Binder mutations in a nanobody against a DUF3168 domain-containing protein

The target is a DUF3168 domain-containing protein from a Planctomycetaceae bacterium.

Target sequence: MSLATDIADAVVTELAHYAFSQDFEPKMLVLPDFSTEELETLRVSVVPGGVEIDQATRSSSKYTVTVSIGVQKRITGTPEETVATMGALVDEIADFLKSTDLSQFPAAQWHSLTNEPIYVPEHLSQKRTFTSVLSLKYLLFD

Starting nanobody, numbered sequentially from its first residue: EVQLVESGGGLVQAGGSLRLSCVASGIIVRRHNLAWYRQPPGNERDWVATIQEDRTKYADSVKGRFTVSRDNAKNTLYLQMNSLEPEDTATYYCWDWNSKIWGQGTLVTVSS

In silico complex, binder last:
């Protein structure tokens, strides 16, 4: 999907240029699958999602494009401390994205953002991994 | 009113150095997420470096040669550019993520 991929790339670009409270290199991935060693470093994955097309007018369409962002890191302290610290970073990312235009795709309008799950309990208990997912929707009219 | 005013651009030979300044008014530089961008002649504006608090980030093409810094007392953002190459020729802009304001730019020309 070129539209979803293009918007995901634009999201990566915005994330890469802003200075968050923790350092990470955002990457677009189709299938994010990280080893334990790779998760020693904070991983922020931008995953192209779906494209929904609706009629806007007789001669135009509304495109709703979904992009997911996975925020993952192996925990080194208590789960509670990790969820609090990493949750604050996820909130920073969410706040940034909802207030920022996509410079490489200015026609795409931010529409909505959902943080679900805010963490995956099975990843914490079974893999000692914090995993949080943001889902973004962008609107484009063509 | 927020203003960002760049200065320090000019003509320099390859291998040389320049320091760019961005004097800010209407914001407190210490509290903002600030960046340098550059626009080579006939090309799009490219990201160069970002600074917030003690954190800095650099584009791969300038890492190791450029240093972003600030002087909070002078409310000024700096870009120290070393080992300049002809490919660094561009108009350099400062950008404030918080206020969404650009400066007017300062031209850097690197001659071979």
């Amino acid at each position: 999907m070129s539209l979803a991929t293009d918007i995901a790339d634009a999201v990566v670009t915005e994330l890469a240029h802003y200075a968050f409270s923790q350092d990470f290199e955002p990457k677009m991935l189709v299938l994010p699958d990280f080893s334990t060693e790779e998760l020693e470093t904070l991983r922020v994955s931008v995953v192209p999602g779906g494209v929904e097309i609706d009629q806007a007018t007789r001669s135009s369409s509304k495109y709703t494009v979904t992009v997911s962002i996975g925020v993952q890191k192996r925990i080194t302290g208590t789960p509670e401390e990790t969820v609090a610290t990493m949750g604050a970073l996820v909130d920073e990312i969410a706040d940034f994205l909802k207030s920022t235009d996509l410079s490489q795709f200015p026609a795409a309008q931010w529409h909505s953002l959902t943080n679900e799950p805010i963490y995956v309990p099975e990843h914490l208990s079974q893999k000692r991994t914090f995993t949080s997912v943001l889902s973004l929707k962008y609107l484009l009219f063509d | 009113e927020v203003q960002l005013v760049e200065s320090g651009g000019g003509l320099v030979q390859a291998g040389g150095s320049l320091r760019l300044s961005c004097v800010a008014s209407g914001i407190i530089v210490r509290r903002h997420n600030l960046a340098w961008y550059r626009q080579p002649p006939g090309n799009e504006r490219d990201w160069v470096a970002t600074i917030q608090e003690d954190r800095t980030k650099y584009a791969d093409s300038v890492k190791g040669r450029f240093t972003v810094s600030r002087d909070n007392a002078k409310n000024t953002l700096y870009l120290q550019m070393n080992s300049l190459e002809p490919e660094d020729t561009a108009t350099y802009y400062c950008w404030d993520w918080n206020s969404k304001i650009w400066g007017q730019g300062t031209l850097v020309t690197v001659s071979s």

All structures described here, and the direction of every binding change, are computational predictions that no measurement has confirmed.

1. Q52R, D54E and W97Y are made together in the starting nanobody, and the triple mutant is expected to be a stronger binder. In CDR2, Gln52 only grazes target Ala19, whereas Arg52 hydrogen-bonds to the backbone of Ala19, packs against Ala19 and Ser21, and forms a salt bridge with target Glu92. Residue 54, also in CDR2, has no steady target contact before or after. In CDR3, Tyr97 keeps Trp97's packing on Tyr18 and Phe96 but gives up His17, and binder Thr50 loses its packing on Ala19. The new charge pair with Glu92 probably helps, though the three mutations are not separated. All three carry forward into the parent sequence.

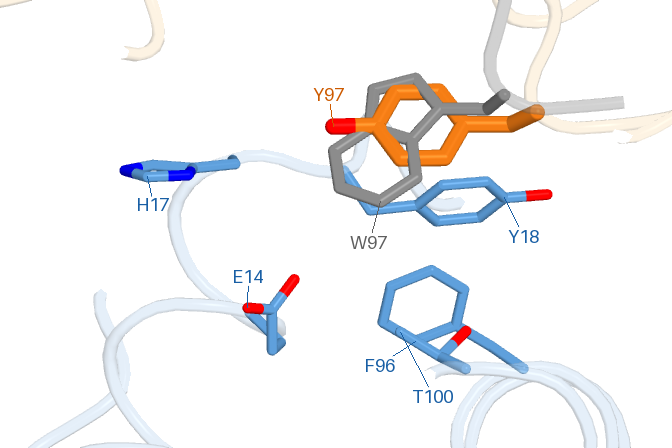
Close-up of W97Y, with the old side chain in gray, the new one in orange and target residues, including His17, Tyr18 and Phe96, in blue. Each close-up shows one of several predicted models, with close polar atoms joined by dashes; the description keeps to bonds found in a majority of the models.

2. R55V in CDR2 and Y97R in CDR3 are predicted to destabilize the complex severely, so the parent sequence stands. There, Arg55 hydrogen-bonds to the backbone of Phe20, packs on Ser21 and Gln22, and pairs with the opposite charge of target Asp23, while Tyr97 packs on Tyr18 and Phe96. The model finds no reliable placement for the double mutant. A likely reason is that valine cannot replace arginine's charge or hydrogen bonding, while Arg97 puts a charge where an aromatic ring had been.

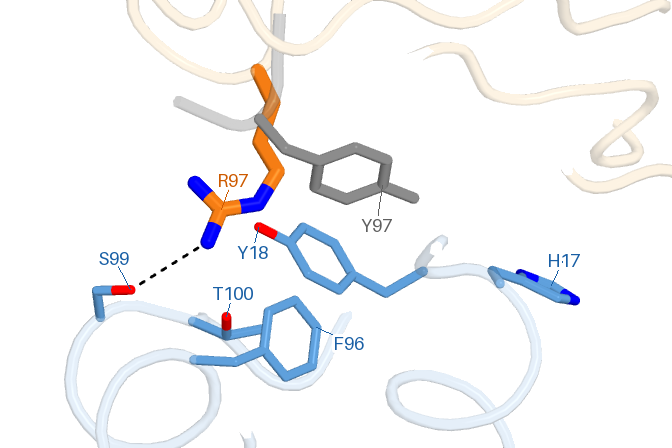
Close-up of Y97R, with target residues His17, Tyr18, Phe96 and Ser99 among those drawn.

3. N33M, R55Y and Y97I together are expected to give a much weaker binder, and none is kept. In CDR1, Asn33 packs on Tyr18 and Ala19 and hydrogen-bonds to the backbone of Ala19; Met33 keeps only the Tyr18 packing. Tyr55 packs on Ala19, Phe20 and Ser21 but lacks Arg55's salt bridge to Asp23, which binder Lys57 now makes instead. Ile97 has no steady target contact, perhaps because it lacks the aromatic ring that packs on Tyr18 and Phe96. Arg52 also loses its packing on Ala19 and Ser21, and binder Asp60 sits near the like charge of target Glu25.

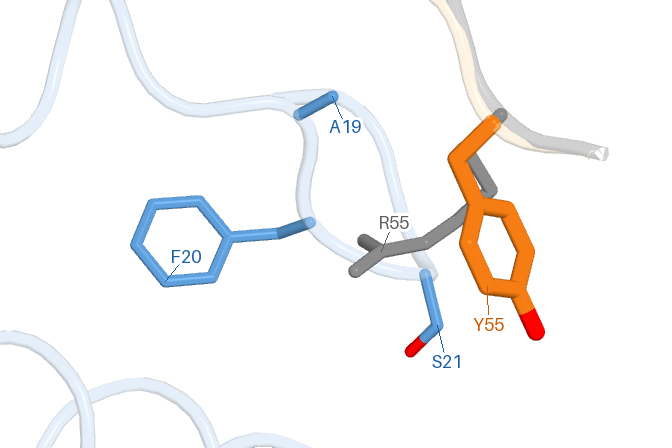
Close-up of R55Y, with the old binder laid onto the new pose and target residues Ala19, Phe20 and Ser21 drawn.

4. E54D and Y97F leave predicted binding essentially unchanged, so the parent sequence is retained. Residue 54 again has no steady contact with the target. Phe97 preserves the packing on Tyr18 and Phe96 and adds His17, while binder Asn33 gains a hydrogen bond to Tyr18. The near-tie suggests that in this parent the aromatic ring at 97 matters more than the tyrosine hydroxyl.

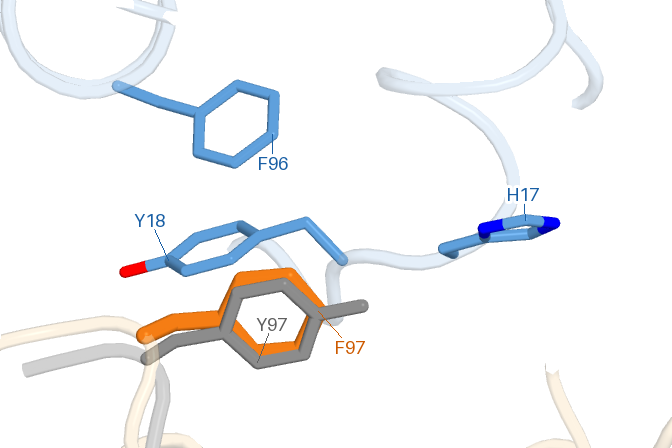
Close-up of Y97F, with target residues His17, Tyr18 and Phe96 drawn.

5. With T50L and R55V, both in CDR2, the nanobody is expected to be a far weaker binder, and the parent sequence does not change. Thr50 hydrogen-bonds to the backbone of His17; Leu50 trades that for packing on Tyr18 and Ala19. Val55 merely brushes Ala19, losing Arg55's hydrogen bond to the Phe20 backbone and its salt bridge to Asp23. Two nonpolar side chains have replaced polar ones, which plausibly costs more than the added packing returns.

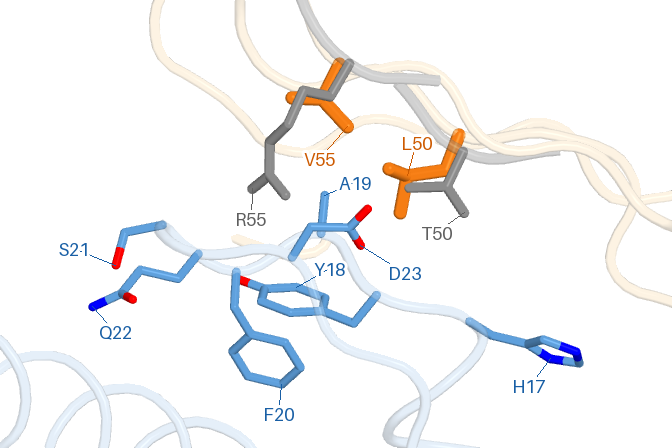
Close-up of T50L and R55V, with target residues His17 to Asp23 drawn.

6. N33D, R52Y and R55I are together predicted to destabilize the complex strongly; all three are dropped. Asp33 keeps every contact of Asn33 and adds a hydrogen bond to Tyr18, so the contacts at 33 do not explain the loss. Tyr52 has little more than a glancing contact with Ala19, without Arg52's salt bridge to Glu92, and Ile55 packs on Ser21 alone. The more probable cause is the removal of two positive charges that face target Glu92 and Asp23.

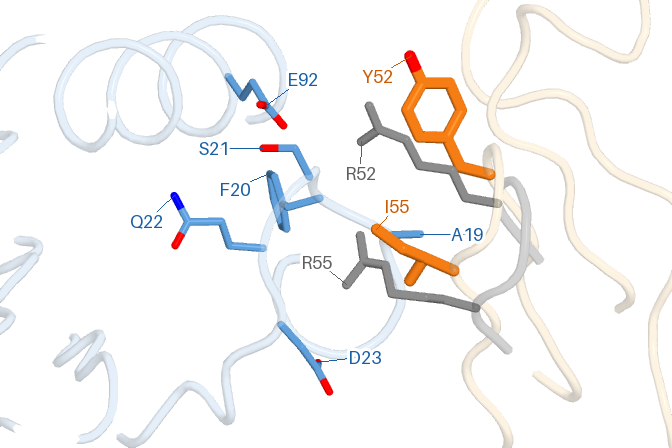
Close-up of R52Y and R55I, with target residues Ala19 to Asp23 and Glu92 drawn.

7. R30E and N33A, both in CDR1, are expected to make a stronger binder, and both enter the parent sequence. Residue 30 has no steady target contact in either form, so its share is unclear. Ala33 still packs on Tyr18 but gives up Asn33's packing on Ala19 and hydrogen bond to the Ala19 backbone. Binder Arg52, meanwhile, gains packing on Tyr18 and a hydrogen bond to it, though it leaves Ser21. The smaller side chain at 33 may give Arg52 room to approach Tyr18.

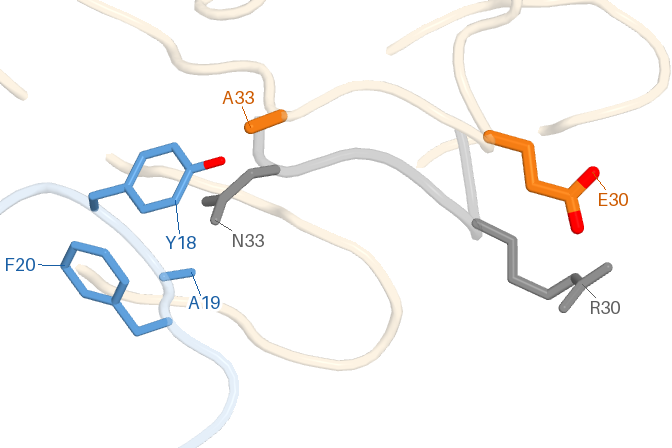
Close-up of R30E and N33A, with target residues Tyr18, Ala19 and Phe20 drawn.

8. T50Y and R52G yield a much weaker predicted binder, and the parent sequence is unaltered. Before the change, Thr50 hydrogen-bonds to the backbone of His17, and Arg52 hydrogen-bonds to Tyr18 and the Ala19 backbone, packs on Tyr18, Ala19 and Glu92, and pairs with Glu92's charge. The mutant has no dependable modelled pose, so its contacts cannot be described. Glycine has no side chain to replace any of Arg52's interactions, a probable part of the loss.

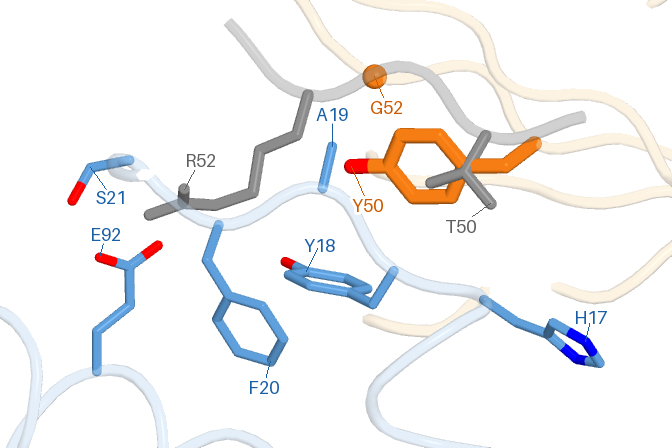
Close-up of T50Y and R52G, with target residues including His17, Tyr18, Ala19 and Glu92 drawn.

9. R55Y and K57R, neighbors in CDR2, are predicted to stabilize the complex, and both carry forward. Tyr55 packs on Ala19, Phe20 and Ser21 in place of Arg55's backbone hydrogen bonds to Phe20 and Ser21 and its salt bridge to Asp23. Arg57 hydrogen-bonds to the backbone of Ala16 and Phe24, packs on Ala16 and Ala19, and forms a salt bridge with Glu25; Lys57 had bonded to the backbone of Ala16 and Tyr18. Binder Trp47 gains a hydrogen bond to the His17 backbone, and Thr50 now packs on Tyr18 and Ala19, while Arg52 loses some contact with both. The new charge pair at 57 may compensate for the one given up at 55.

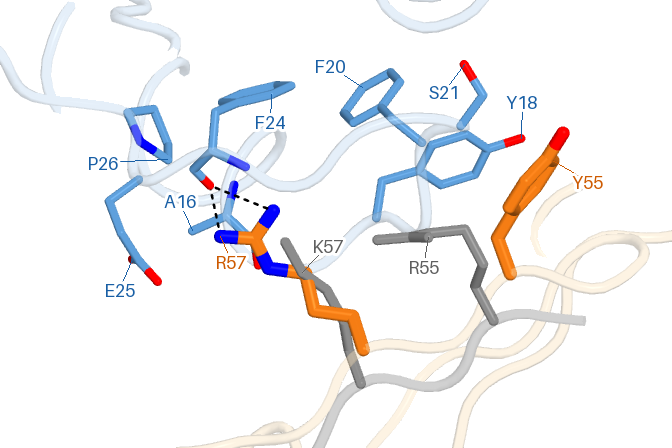
Close-up of R55Y and K57R, with target residues including Ala16, Phe20, Ser21 and Glu25 drawn.

10. Y55F and R57W are expected to weaken binding greatly, and the parent sequence persists. It relies on Tyr55 packing across Ala19, Phe20 and Ser21, and on Arg57 reaching the Ala16 and Phe24 backbone and target Glu25. No trustworthy pose emerges for the mutant. Tryptophan carries no charge to pair with Glu25, which could account for part of the drop.

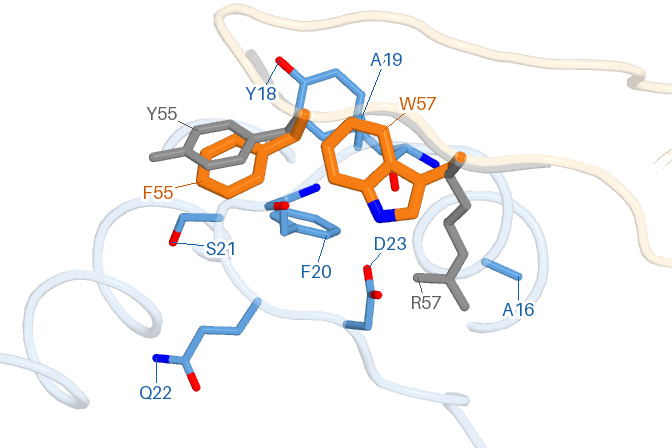
Close-up of Y55F and R57W, with the variant laid onto the earlier design's pose and target residues including Ala16, Ala19, Phe20 and Ser21 drawn.

11. T50L and Y55F are predicted to destabilize the complex by a wide margin, so neither is adopted. Thr50 in the parent sequence hydrogen-bonds to the His17 backbone and packs on Tyr18 and Ala19, next to Tyr55's packing on Ala19, Phe20 and Ser21. The mutant's placement is too uncertain to read contacts from. Leucine cannot form the side-chain hydrogen bond that threonine makes, a reasonable partial explanation.

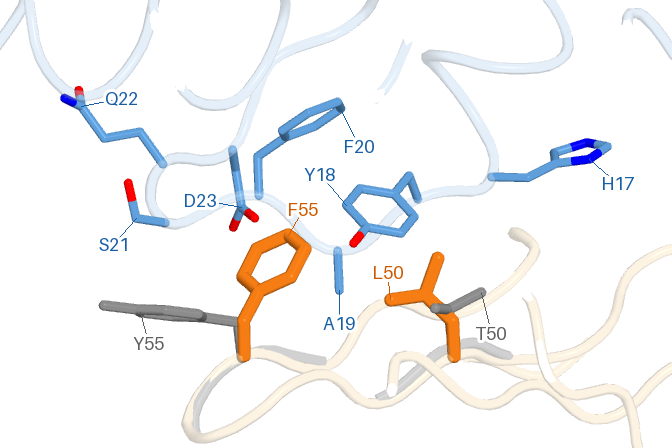
Close-up of T50L and Y55F, with the variant laid onto the earlier design's pose and target residues His17 to Asp23 drawn.

12. A33P in CDR1 and R52M in CDR2 are expected to produce a far weaker binder; the parent sequence remains in place. Ala33 packs on Tyr18, and Arg52 packs there too while hydrogen-bonding to the Ala19 backbone and pairing with Glu92. The model cannot place the mutant with confidence. Methionine has length but no charge, so losing the Glu92 salt bridge is a likely contributor; the effect of proline cannot be separated.

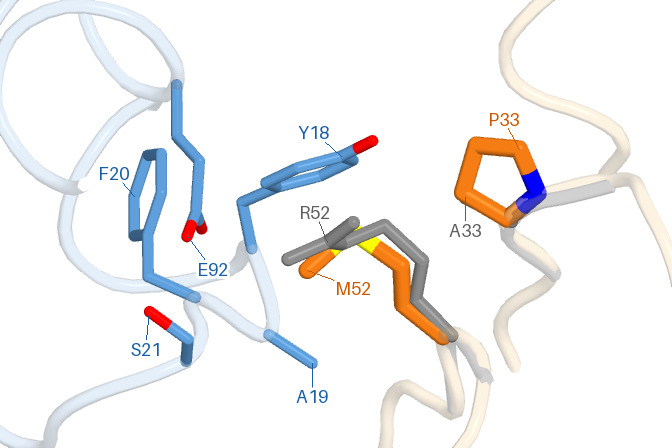
Close-up of A33P and R52M, with the variant laid onto the earlier design's pose and target residues including Tyr18, Ala19 and Glu92 drawn.

13. T50L and Y55S make for a much weaker expected binder, and both are discarded. The side chains replaced are Thr50, bonded to the His17 backbone, and Tyr55, packed on Ala19, Phe20 and Ser21. Once more the modelled pose is unreliable. Serine is polar but small and lacks an aromatic ring, so it probably cannot cover the surface that tyrosine does.

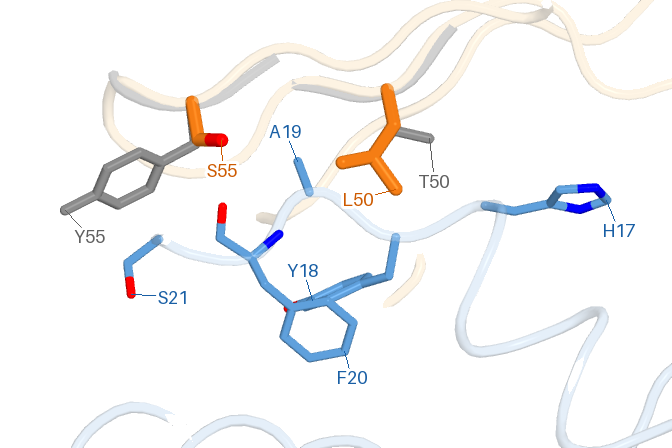
Close-up of T50L and Y55S, with the variant laid onto the earlier design's pose and target residues His17 to Ser21 drawn.

14. Y55F and Y97A are predicted to destabilize the complex, clearly though less drastically than the preceding pair, and the parent sequence is kept. Phe55 reproduces Tyr55's packing on Ala19, Phe20 and Ser21. Ala97, by contrast, has no steady contact, whereas Tyr97 hydrogen-bonds to the His17 backbone and packs on Tyr18 and Phe96. The contacts therefore point toward the lost side chain at 97, without proving that Y55F is harmless.

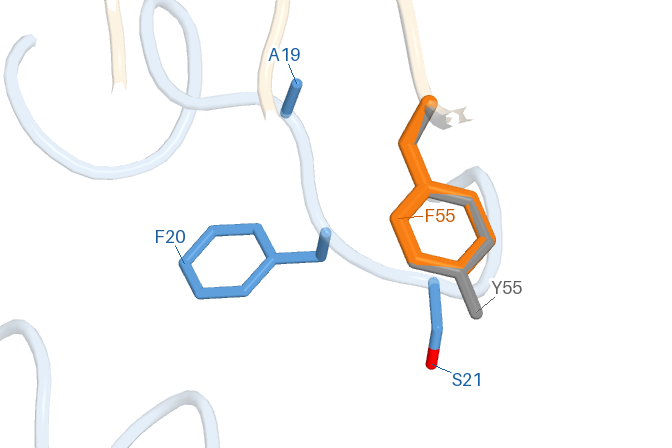
Close-up of Y55F, with target residues Ala19, Phe20 and Ser21 drawn.

15. T50V and Y97K lead to a far weaker predicted binder, leaving the parent sequence as before. Thr50 and Tyr97 both hydrogen-bond to the backbone of His17 and pack on Tyr18, with Thr50 also touching Ala19 and Tyr97 touching Phe96. The mutant settles into no credible pose. Valine loses the hydroxyl and lysine loses the aromatic ring, so both changes may contribute.

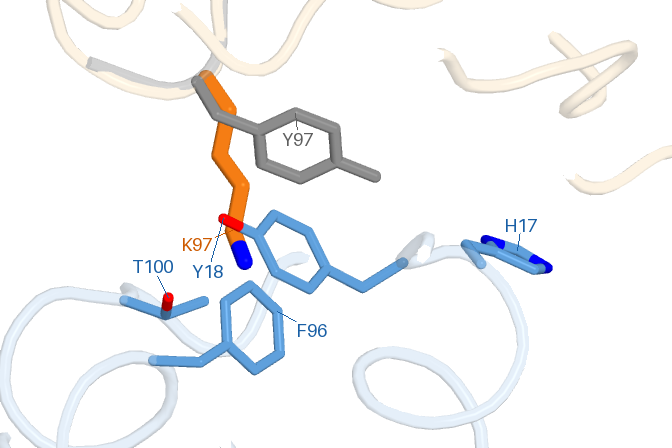
Close-up of Y97K, with the variant laid onto the earlier design's pose and target residues including His17, Tyr18 and Phe96 drawn.

16. Y55R, R57K and Y97W are expected to weaken binding severely, and none is carried forward. Arg55 regains the Phe20 and Ser21 backbone bonds and the Asp23 salt bridge, but Lys57 does not make Arg57's salt bridge to Glu25. Trp97 packs on His17, Tyr18 and Phe96 without Tyr97's hydrogen bond to the His17 backbone. Binder Lys100 also loses its salt bridge with target Asp101, while Arg52 gains contact with Tyr18 and Ala19. With contacts both won and lost, they do not fully explain so large a drop.

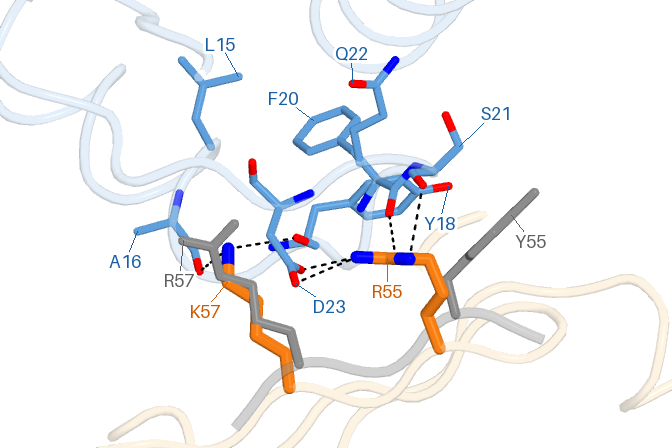
Close-up of Y55R and R57K, with target residues including Ala16, Phe20, Ser21 and Asp23 drawn.

17. T50S, I51W and R52A, three consecutive CDR2 positions, are predicted to destabilize the complex heavily, and the parent sequence is unchanged. Ile51 makes no steady target contact, while Thr50 bonds to the His17 backbone and Arg52 pairs with Glu92. No firm pose is available for the mutant. Alanine removes Arg52's charge, a likely cost, but the contributions of serine and the bulky tryptophan remain unresolved.

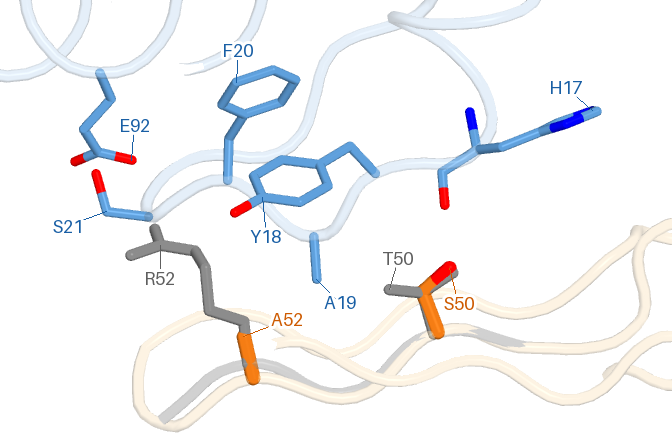
Close-up of T50S and R52A, with the variant laid onto the earlier design's pose and target residues including His17, Tyr18, Ala19 and Glu92 drawn.

The overall best is the parent sequence established in trial 9, which carries R30E, N33A, Q52R, D54E, R55Y, K57R and W97Y and is expected to bind much more strongly than the starting nanobody.

Final sequence: EVQLVESGGGLVQAGGSLRLSCVASGIIVERHALAWYRQPPGNERDWVATIREEYTRYADSVKGRFTVSRDNAKNTLYLQMNSLEPEDTATYYCWDYNSKIWGQGTLVTVSS

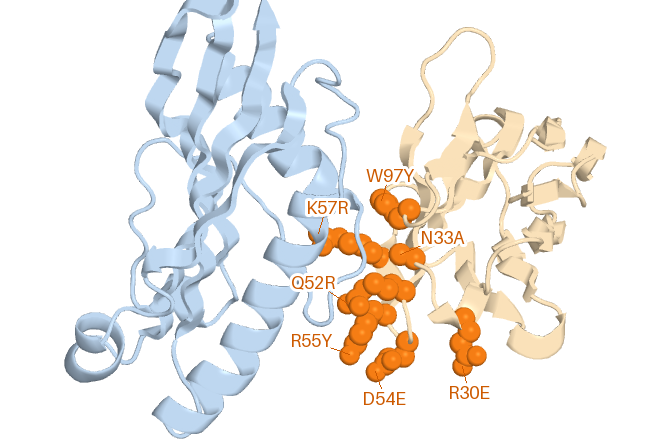
The whole final complex, with the target in pale blue, the binder in pale orange and the side chains that differ from the start as orange spheres.

What the predictions favor is a binder that matches the target's acidic residues with arginine and covers Tyr18, Phe20 and Phe96 with well-chosen packing. Position 52 wants arginine, facing Glu92; Tyr, Gly, Met and Ala there all appear in much weaker variants. Position 57 also favors arginine, near Glu25, over Trp or a return to Lys. Position 97 wants an aromatic side chain: Tyr serves well and Phe is nearly equivalent in an earlier parent, while Arg, Lys, Ile and Ala all accompany losses. Trp97 is less clear, since its reintroduction came with two other mutations.

At position 50, threonine is the safest choice, because Leu, Val, Ser and Tyr all occur in much weaker combinations. Position 33 favors a small alanine over Met, Asp or Pro. At 55, tyrosine works alongside Arg57, yet it also appears in a losing combination with N33M and Y97I, so its value seems to depend on context; Val, Ile and Ser there fare poorly, and Phe has not been tested alone. Trp47 and Lys100 contact the target in the final model but were never varied. Most mutations were made in groups, so these preferences are best treated as guides for single-mutation tests. The main things to avoid are losing the positive charges at 52 and 57, losing the ring at 97, and replacing Thr50.